# Side-chain substitutions in a minibinder against a RidA family protein

The site on this bacterial RidA family protein posed a problem of mixed chemistry. Its largely helical surface combined alanines, a glycine, a valine and a phenylalanine with three glutamates and an arginine. A binder had to cover the nonpolar groups while leaving the charged ones either in water or beside suitable partners.

Target sequence: MTASSHTATTTQRPRFPVIALKNPCTGAGQYGGSPPDRLRPGSVRDVDHSRRTHTAAGAPEAIGPYSHAVSSQGLLFCSGQIPLDPQSGELVGDDAAAQAVRCLENLDAVCRSAGARLADAVRCTIYMTDLDDFAEVNEAYAGFFAEDPPSRVTVGVAALPRGAQVEIEAVVAVDG

Starting minibinder, 71 residues: MSASEIIKKIDKGLDEVDLEISKRVRIKLAIRKYKRKENPSEEDVEQVIEILRERLDEKDYEELMEILESQ

Predicted starting complex, target first:
């Protein structure tokens, strides 16, 4: 169901009632043309750039205008996670390594909401406010990726939201 | 067996216990400072054991102890 048909945006621009003029039932040929042929060779409809948003109950609620993750074309693009407790929404973790674990746990919860696992990541990006903590963060991170770790970049940043020391984002393979 | 060897054995034994990944990582972080000491004492081993009792449930603690005893 598209909520856009219920908003005031339809008042200023005529909407083409594609569905309303066509068949509410499954009768043959309702979209004109070829009866019941819903698959055409070479049709651009099959290459649509559809996307799906995902929200995980086991990850902290979004604190802004973003989804936990969006999937498209066999990949899951996960929003960066700072080390918030999923229940309280408060920042947790006394050091960067503990914060990295929370970030990765939150990412894994997001992956699971989409039928994937963090272990299926193809790319991770680690943002740190103090790269002197790299060895500790790397050790914690390594525990999450025993075999075939994803590609990775780690960069120092001036600051992260809520005073976090670590933020991690991931791109994850999902069954296509 | 030295205190250092005992702590390292505990660390490796944690990989053999059926633990959730994040729980294993958090326990290893908690004992890391003792593992990295050049000459840990018997008191340091006691602190590591206390951390294990605090963070592992009874089943997992028993499994770890069995793994360590089977050496």
């Amino acid at each position: 169901m598209t909520a856009s048909s219920h908003t005031a945006t339809t008042t200023q621009r005529p909407r083409f009632p594609v569905i309303a003029l066509k068949n509410p039932c499954t009768g043959a040929g309702q979209y004109g043309g070829s009866p019941p042929d819903r698959l055409r060779p070479g049709s651009v409809r099959d290459v649509d750039h559809s996307r799906r948003t995902h929200t995980a109950a086991g990850a902290p609620e979004a604190i802004g205008p973003y989804s936990h993750a969006v999937s498209s074309q066999g990949l899951l693009f996960c929003s960066g996670q700072i080390p918030l407790d999923p229940q309280s929404g408060e920042l947790v973790g006394d050091d960067a390594a503990a914060q990295a674990v929370r970030c990765l746990e939150n990412l894994d919860a997001v992956c699971r909401s989409a039928g994937a696992r963090l272990a299926d990541a193809v790319r991770c990006t680690i943002y740190m406010t103090d790269l002197d903590d790299f060895a500790e963060v790397n050790e914690a991170y390594a525990g999450f990726f025993a075999e075939d770790p994803p590609s990775r970049v780690t960069v120092g940043v001036a600051a992260l939201p809520r005073g976090a020391q670590v933020e991690i984002e991931a791109v994850v393979a999902v069954d296509g | 067996m030295s205190a250092s060897e005992i702590i390292k054995k505990i660390d490796k034994g944690l990989d053999e216990v059926d633990l959730e990944i994040s729980k294993r990582v958090r326990i290893k972080l908690a004992i890391r400072k003792y593992k990295r000491k050049e000459n840990p004492s018997e008191e340091d081993v006691e602190q590591v054991i206390e951390i294990l009792r605090e963070r592992l449930d009874e089943k997992d603690y028993e499994e770890l102890m069995e793994i360590l005893e089977s050496q």

All structures and outcomes here came from computational prediction and assessment of the interface, and none was measured.

The starting binder met the target with its second helix. Binder residues Ile21, Val25 and Leu29 lay against nonpolar groups, while Ser22 and Arg26 engaged target Glu105, and Arg32, Lys35 and Arg36 paired with target Glu139. Each trial altered the parent, meaning the best design up to that point, and was compared with it.

1. Changing serine 22 to threonine gave a design predicted to underperform the parent. Binder Ser22 had hydrogen-bonded to target Glu105 and rested against both that residue and Phe144. Threonine kept the hydroxyl but added a methyl group, and the variant could not be placed reliably on the target. A branch so close to the backbone may have crowded the site or suited the helix less well. Serine stayed.

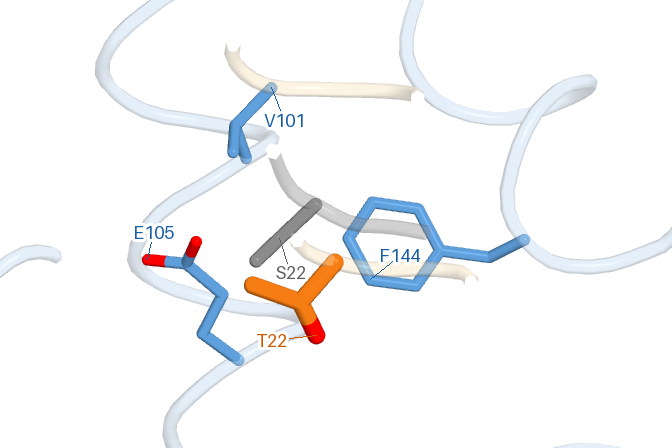
Serine 22 (gray) to threonine (orange), with target Val101, Glu105 and Phe144 in blue. Here and below, any dashes link polar atoms that lie close in one sampled model; the text follows the consensus of the predictions, so the two can differ.

2. With valine 25 changed to alanine, the modelled complex seemed about as tightly bound as the parent. Binder Val25 had touched target Ala140, Gly143 and Phe144, whereas Ala25 met Val101 and Phe144 in a different binding pose. Repositioning may have compensated for the two lost methyl groups. With no clear gain, the substitution was not carried forward.

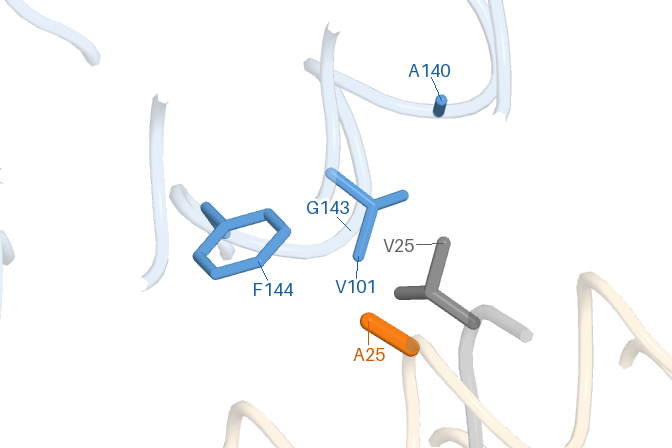
Valine 25 to alanine, with target Val101, Ala140, Gly143 and Phe144.

3. Arginine 26 to tyrosine, set against the parent, gave weaker predicted binding. Binder Arg26 had lain against target Val101 and formed a salt bridge with Glu105, although it also sat near the positive Arg102. The tyrosine variant had no dependable pose. Losing the salt bridge probably cost more than relieving the repulsion returned, and arginine was retained.

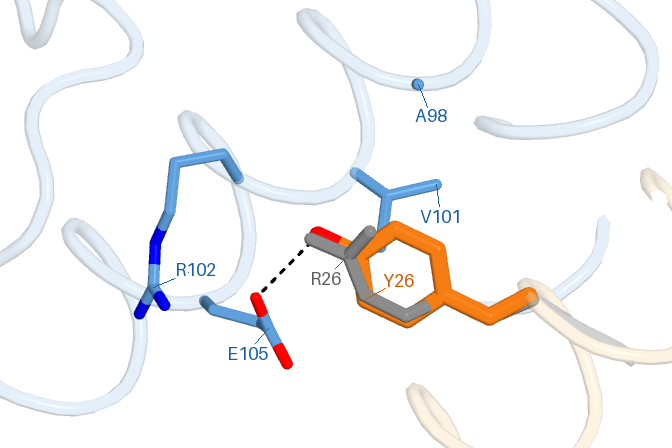
Arginine 26 to tyrosine, near target Ala98, Val101, Arg102 and Glu105.

4. When arginine 32 was changed to phenylalanine, binding was predicted to improve. Binder Arg32 had contacted target Glu136 and made a salt bridge with Glu139. In an altered pose, Phe32 lay across Ala135, Glu136 and Glu139. Glutamate has nonpolar carbons beneath its charged tip, and these, together with the alanine, plausibly offered the ring a shelf. The salt bridge may have been dispensable because binder Lys35 also paired with Glu139. This design became the parent.

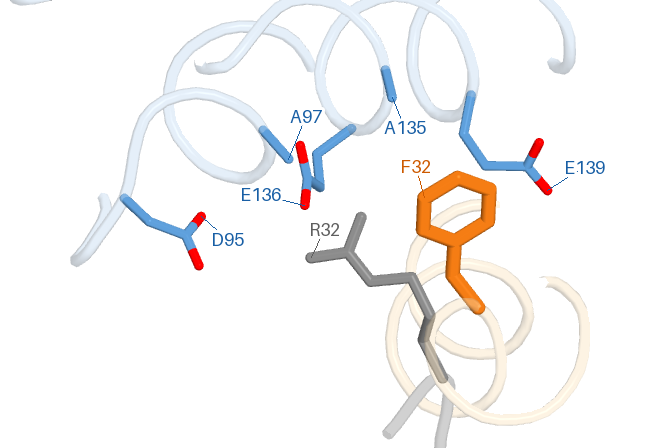
Arginine 32 to phenylalanine, with target residues including Ala135, Glu136 and Glu139.

5. The substitution of isoleucine 21 to alanine left the design far behind the parent in predicted standing. Binder Ile21 had leaned on target Phe144, and with alanine no convincing arrangement of the complex emerged. In this parent, shortening the side chain may have removed nonpolar contact that the helix could not recover by moving. The change was discarded.

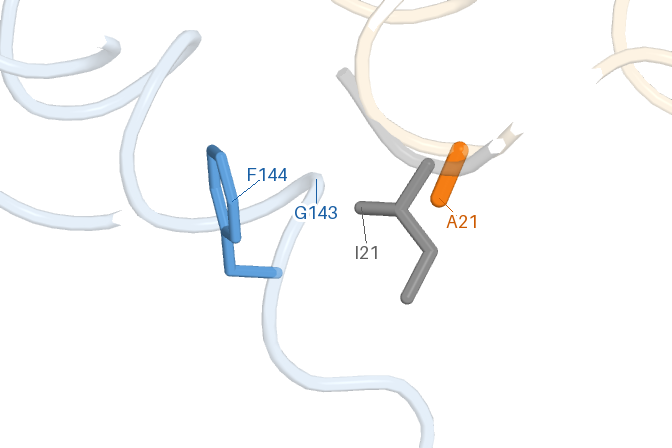
Isoleucine 21 to alanine, beside target Gly143 and Phe144.

6. With aspartate 11 changed to serine and isoleucine 21 to alanine, the computed complex seemed far more loosely bound. Asp11, on the binder's first helix, had sat near the like charge of target Glu139, while Ile21 had touched target Phe144. The variant's placement was too uncertain to assign new contacts. Since Ala21 alone had already produced a large loss, this result said little about Ser11 except that it offered no rescue. The parent was unchanged.

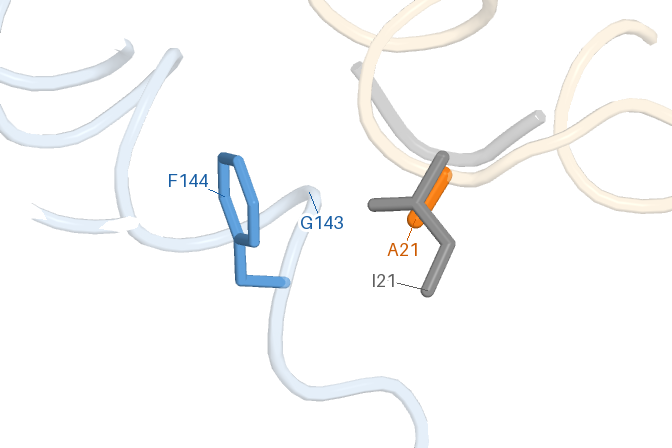
Isoleucine 21 to alanine, shown with target Gly143 and Phe144.

7. Compared with the parent, aspartate 15 to tryptophan was predicted to bind far more weakly. Binder Asp15, also on the first helix, had made no consistent contact with the target, and the variant lacked a reliable pose, so the contacts did not explain the loss. One possibility was that the large ring obstructed the target's approach. Aspartate remained.

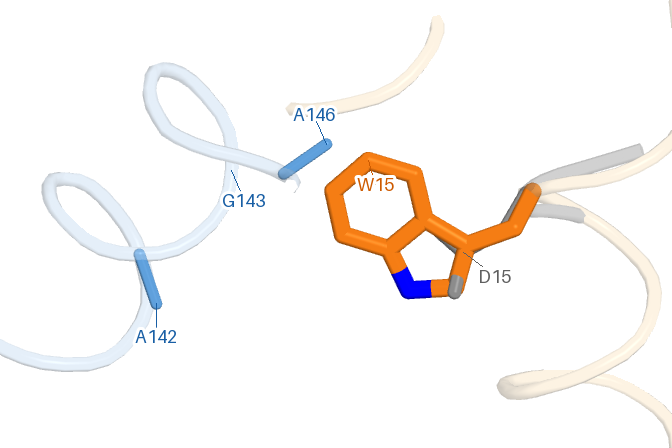
Aspartate 15 to tryptophan, with target Ala142, Gly143 and Ala146.

8. When isoleucine 21 to asparagine and lysine 35 to asparagine were introduced together, predicted binding weakened greatly. The isoleucine had supplied nonpolar contact with target Phe144, and the lysine a salt bridge with target Glu139. No trustworthy pose was found afterward. A neutral, polar amide was a poor chemical replacement in either role, but the trial could not divide the blame. Both substitutions were dropped.

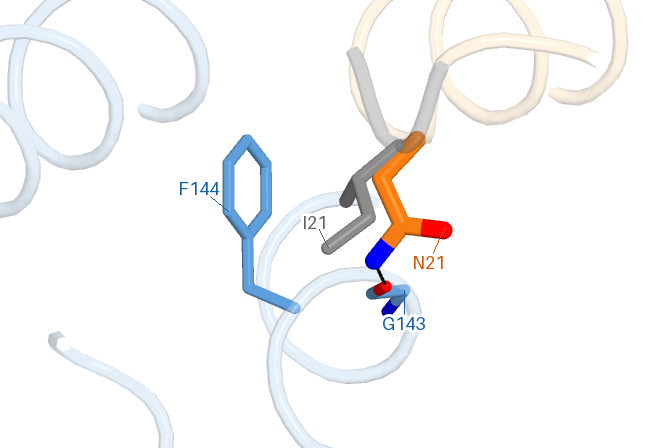
Isoleucine 21 to asparagine, next to target Gly143 and Phe144.

9. The pair serine 22 to valine and leucine 29 to tyrosine was computed to underperform the parent by a wide margin. Binder Ser22 had hydrogen-bonded to target Glu105, and binder Leu29 had nestled against target Ala97, Glu139 and Ala140. The variant could not be positioned with confidence. Valine lacked the hydroxyl needed for that hydrogen bond, and tyrosine was bulkier than leucine, so either or both could have been responsible. Neither was kept.

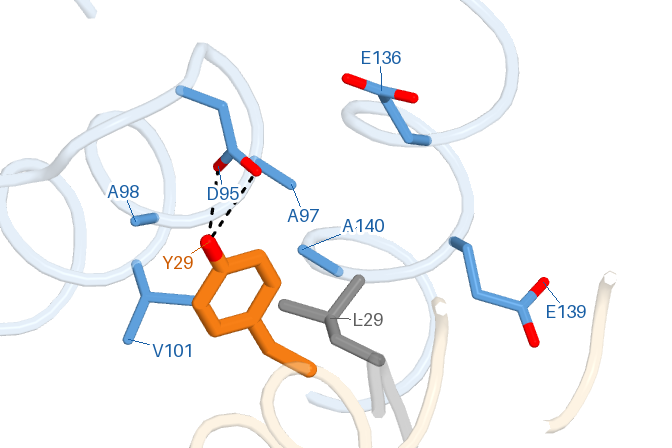
Leucine 29 to tyrosine, among target residues including Ala97, Glu139 and Ala140.

10. With isoleucine 21 changed to alanine and valine 25 to alanine, the predicted complex seemed far more tightly bound. Binder Ala21 still touched target Phe144, and Ala25 kept the valine's contacts with Ala140 and Phe144 while giving up Gly143. New contacts appeared elsewhere: binder Asp15 reached target Ala146, binder Ser22 regained contact with Phe144, and binder Arg24 hydrogen-bonded to the backbone of Gly143. Trimming two side chains one helical turn apart probably let the binder settle closer. Ala21 alone had been strongly unfavorable in this same parent, perhaps because Val25 still held the helix away, and Ala25 alone had been neutral in the starting design. The benefit therefore appeared to depend on the combination, although Ala25 was never tried alone alongside Phe32. The double variant became the parent.

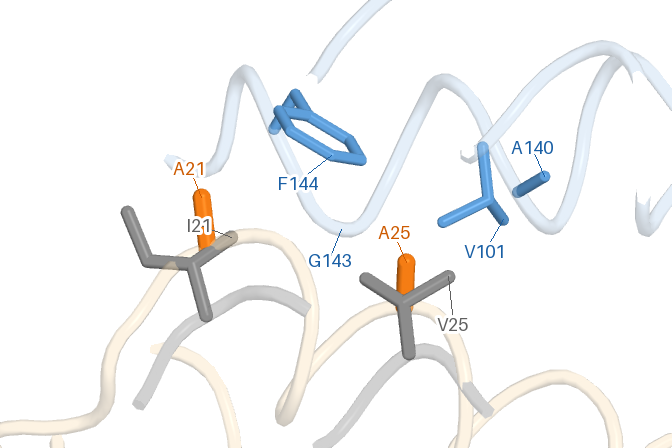
Isoleucine 21 to alanine and valine 25 to alanine, with target Val101, Ala140, Gly143 and Phe144.

11. Alanine 25 to lysine with lysine 35 to histidine came out far weaker than the parent in predicted binding. Binder Ala25 had sat against target Ala140 and Phe144, and binder Lys35 had paired with target Glu139. The variant yielded no credible pose of its own. A long, charged side chain probably fitted badly on the nonpolar patch, while histidine, shorter than lysine and mostly neutral, was unlikely to preserve the salt bridge. Their separate effects were unknown, and both were set aside.

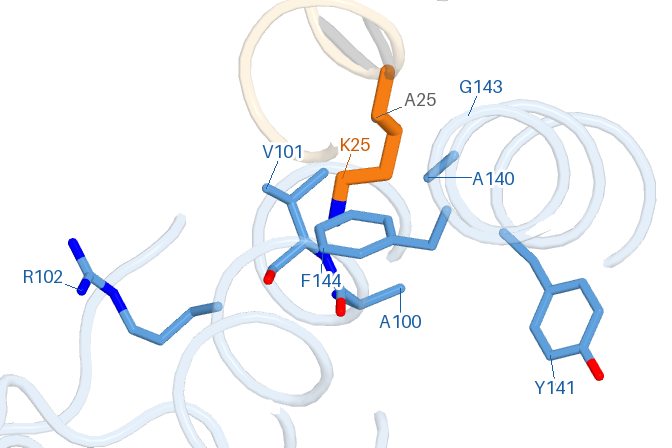
Alanine 25 to lysine, with the variant laid onto the earlier design's pose near target Val101, Ala140, Gly143 and Phe144.

12. When leucine 29 to tyrosine was introduced alone, binding was expected to weaken sharply. Binder Leu29 had contacted target Ala97, Glu139 and Ala140. Tyr29 kept both alanines, lost Glu139 and reached Ala98 and Val101. New neighbors did not guarantee a better fit: the rigid ring may have disturbed the close packing, or its hydroxyl may have been shielded from water without a partner. Leucine stayed.

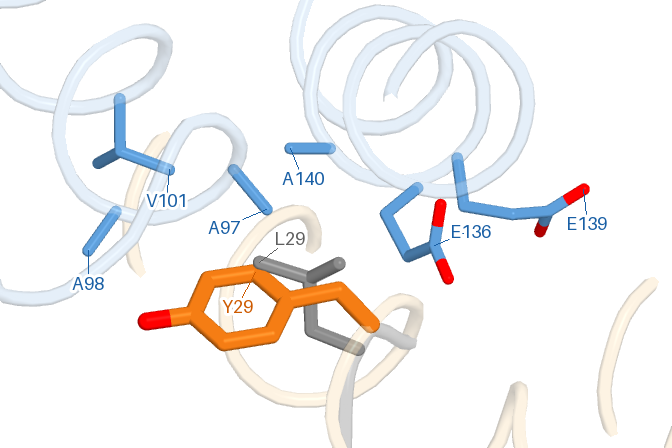
Leucine 29 to tyrosine, with target Ala97, Ala98, Val101, Glu136, Glu139 and Ala140.

13. Changing aspartate 60 to glutamate gave a design that roughly matched the parent in predicted standing. The position lay on the binder's fourth helix, where neither side chain made lasting contact with the target. Adding one methylene group while keeping the charge presumably left the interface undisturbed. The substitution was not adopted.

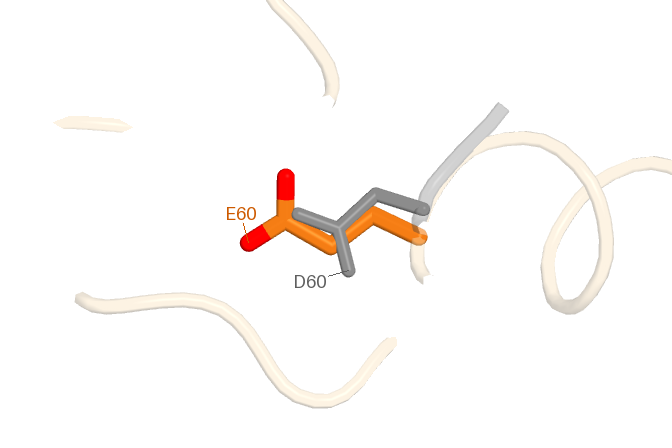
Aspartate 60 to glutamate, with no target residue close enough to be drawn.

14. With serine 22 changed to asparagine, the modelled complex seemed much more loosely bound. Like the serine, binder Asn22 hydrogen-bonded to target Glu105 and touched both Glu105 and Phe144, so the contacts did not account for the difference. Taken with the earlier threonine result, the loss suggested that this position needed small size as well as a hydrogen-bond donor. Serine was again retained.

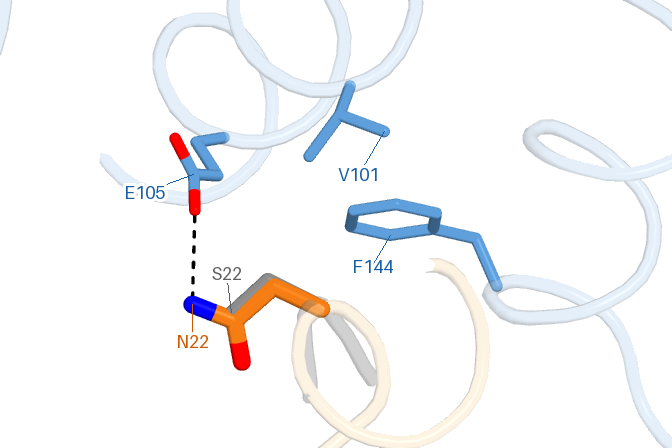
Serine 22 to asparagine, beside target Val101, Glu105 and Phe144.

15. Relative to the parent, leucine 29 to phenylalanine with phenylalanine 32 to histidine gave far weaker computed binding. Binder Leu29 had covered target Ala97 and Ala140, binder Phe32 had covered Ala135 and Glu136, and both had touched Glu139. No well-defined pose remained. A ring at position 29 may have been too bulky, as suspected for tyrosine, and the more polar histidine may have packed less well at position 32. Neither effect was isolated, and the parent stood.

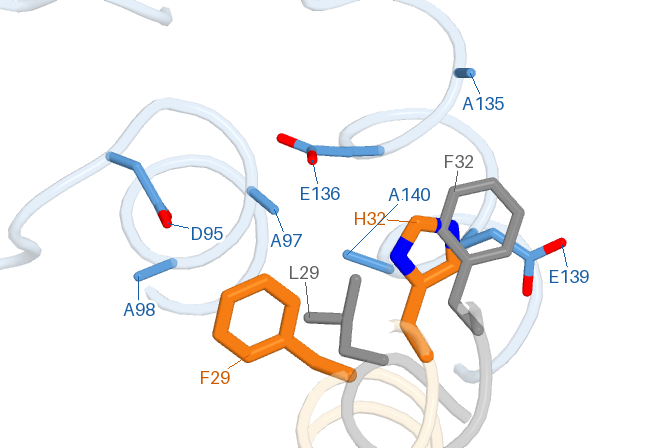
Leucine 29 to phenylalanine and phenylalanine 32 to histidine, with target residues including Ala97, Ala135, Glu136, Glu139 and Ala140.

16. When aspartate 11 to serine was introduced alone, predicted binding improved. Binder Asp11 had held a negative charge close to target Glu139, whereas Ser11 hydrogen-bonded to that glutamate. Exchanging a repulsion for a favorable polar contact was the likely source of the gain. In trial 6, any such benefit had probably been masked by the accompanying change at position 21. Ser11 was carried forward.

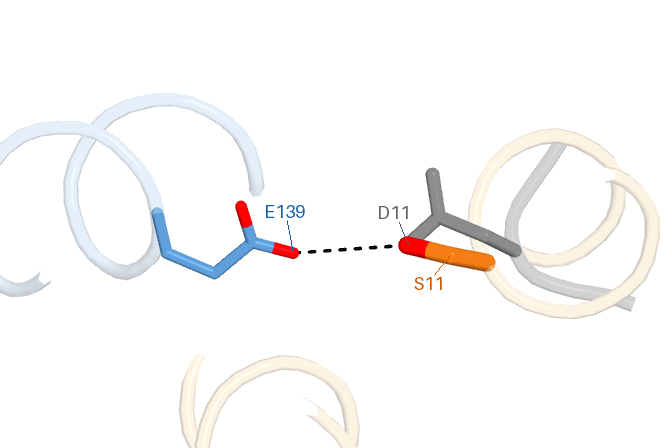
Aspartate 11 to serine, with target Glu139.

The best design overall came from trial 16 and carried four substitutions: aspartate 11 to serine, isoleucine 21 to alanine, valine 25 to alanine and arginine 32 to phenylalanine. It was predicted to bind far better than the starting design, and its interface was modelled with confidence.

Final sequence: MSASEIIKKISKGLDEVDLEASKRARIKLAIFKYKRKENPSEEDVEQVIEILRERLDEKDYEELMEILESQ

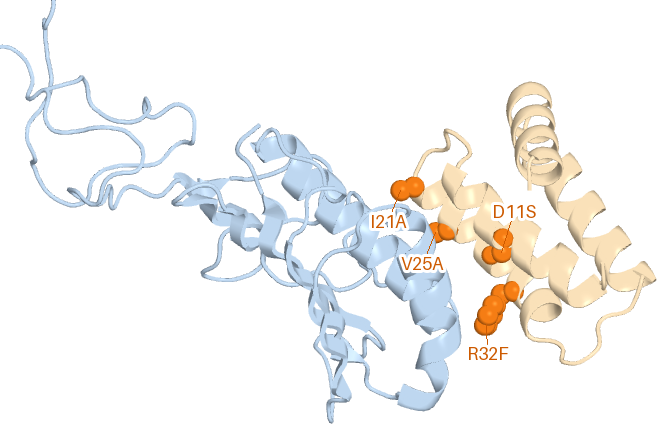
The whole final complex, with the target in pale blue, the binder in pale orange and the side chains that differ from the start as orange spheres.

Against this target, the predictions favored a helix with small side chains facing target Ala140 and Phe144. Alanines at binder positions 21 and 25 served best as a pair, accompanied by contacts from binder Arg24 to the Gly143 backbone and from binder Asp15 to Ala146. Farther along the helix, the preferred residues were leucine at 29, against target Ala97 and Ala140, and phenylalanine at 32, across target Ala135, Glu136 and Glu139.

Around this packing, the predictions favored small hydrogen-bond donors and positive charges facing the target's glutamates. In the final model, binder Ser22 and Arg26 engaged Glu105, Ser11 and Lys35 engaged Glu139, and Arg36 paired with Glu136. The predictions disfavored a negative charge at binder position 11, side chains larger than serine at 22, large aromatic rings at 15, 26 or 29, and shortening position 21 while valine remained at 25. Lysine at 25 and replacements for Lys35 also fared poorly, though these were seen only in combination with other changes.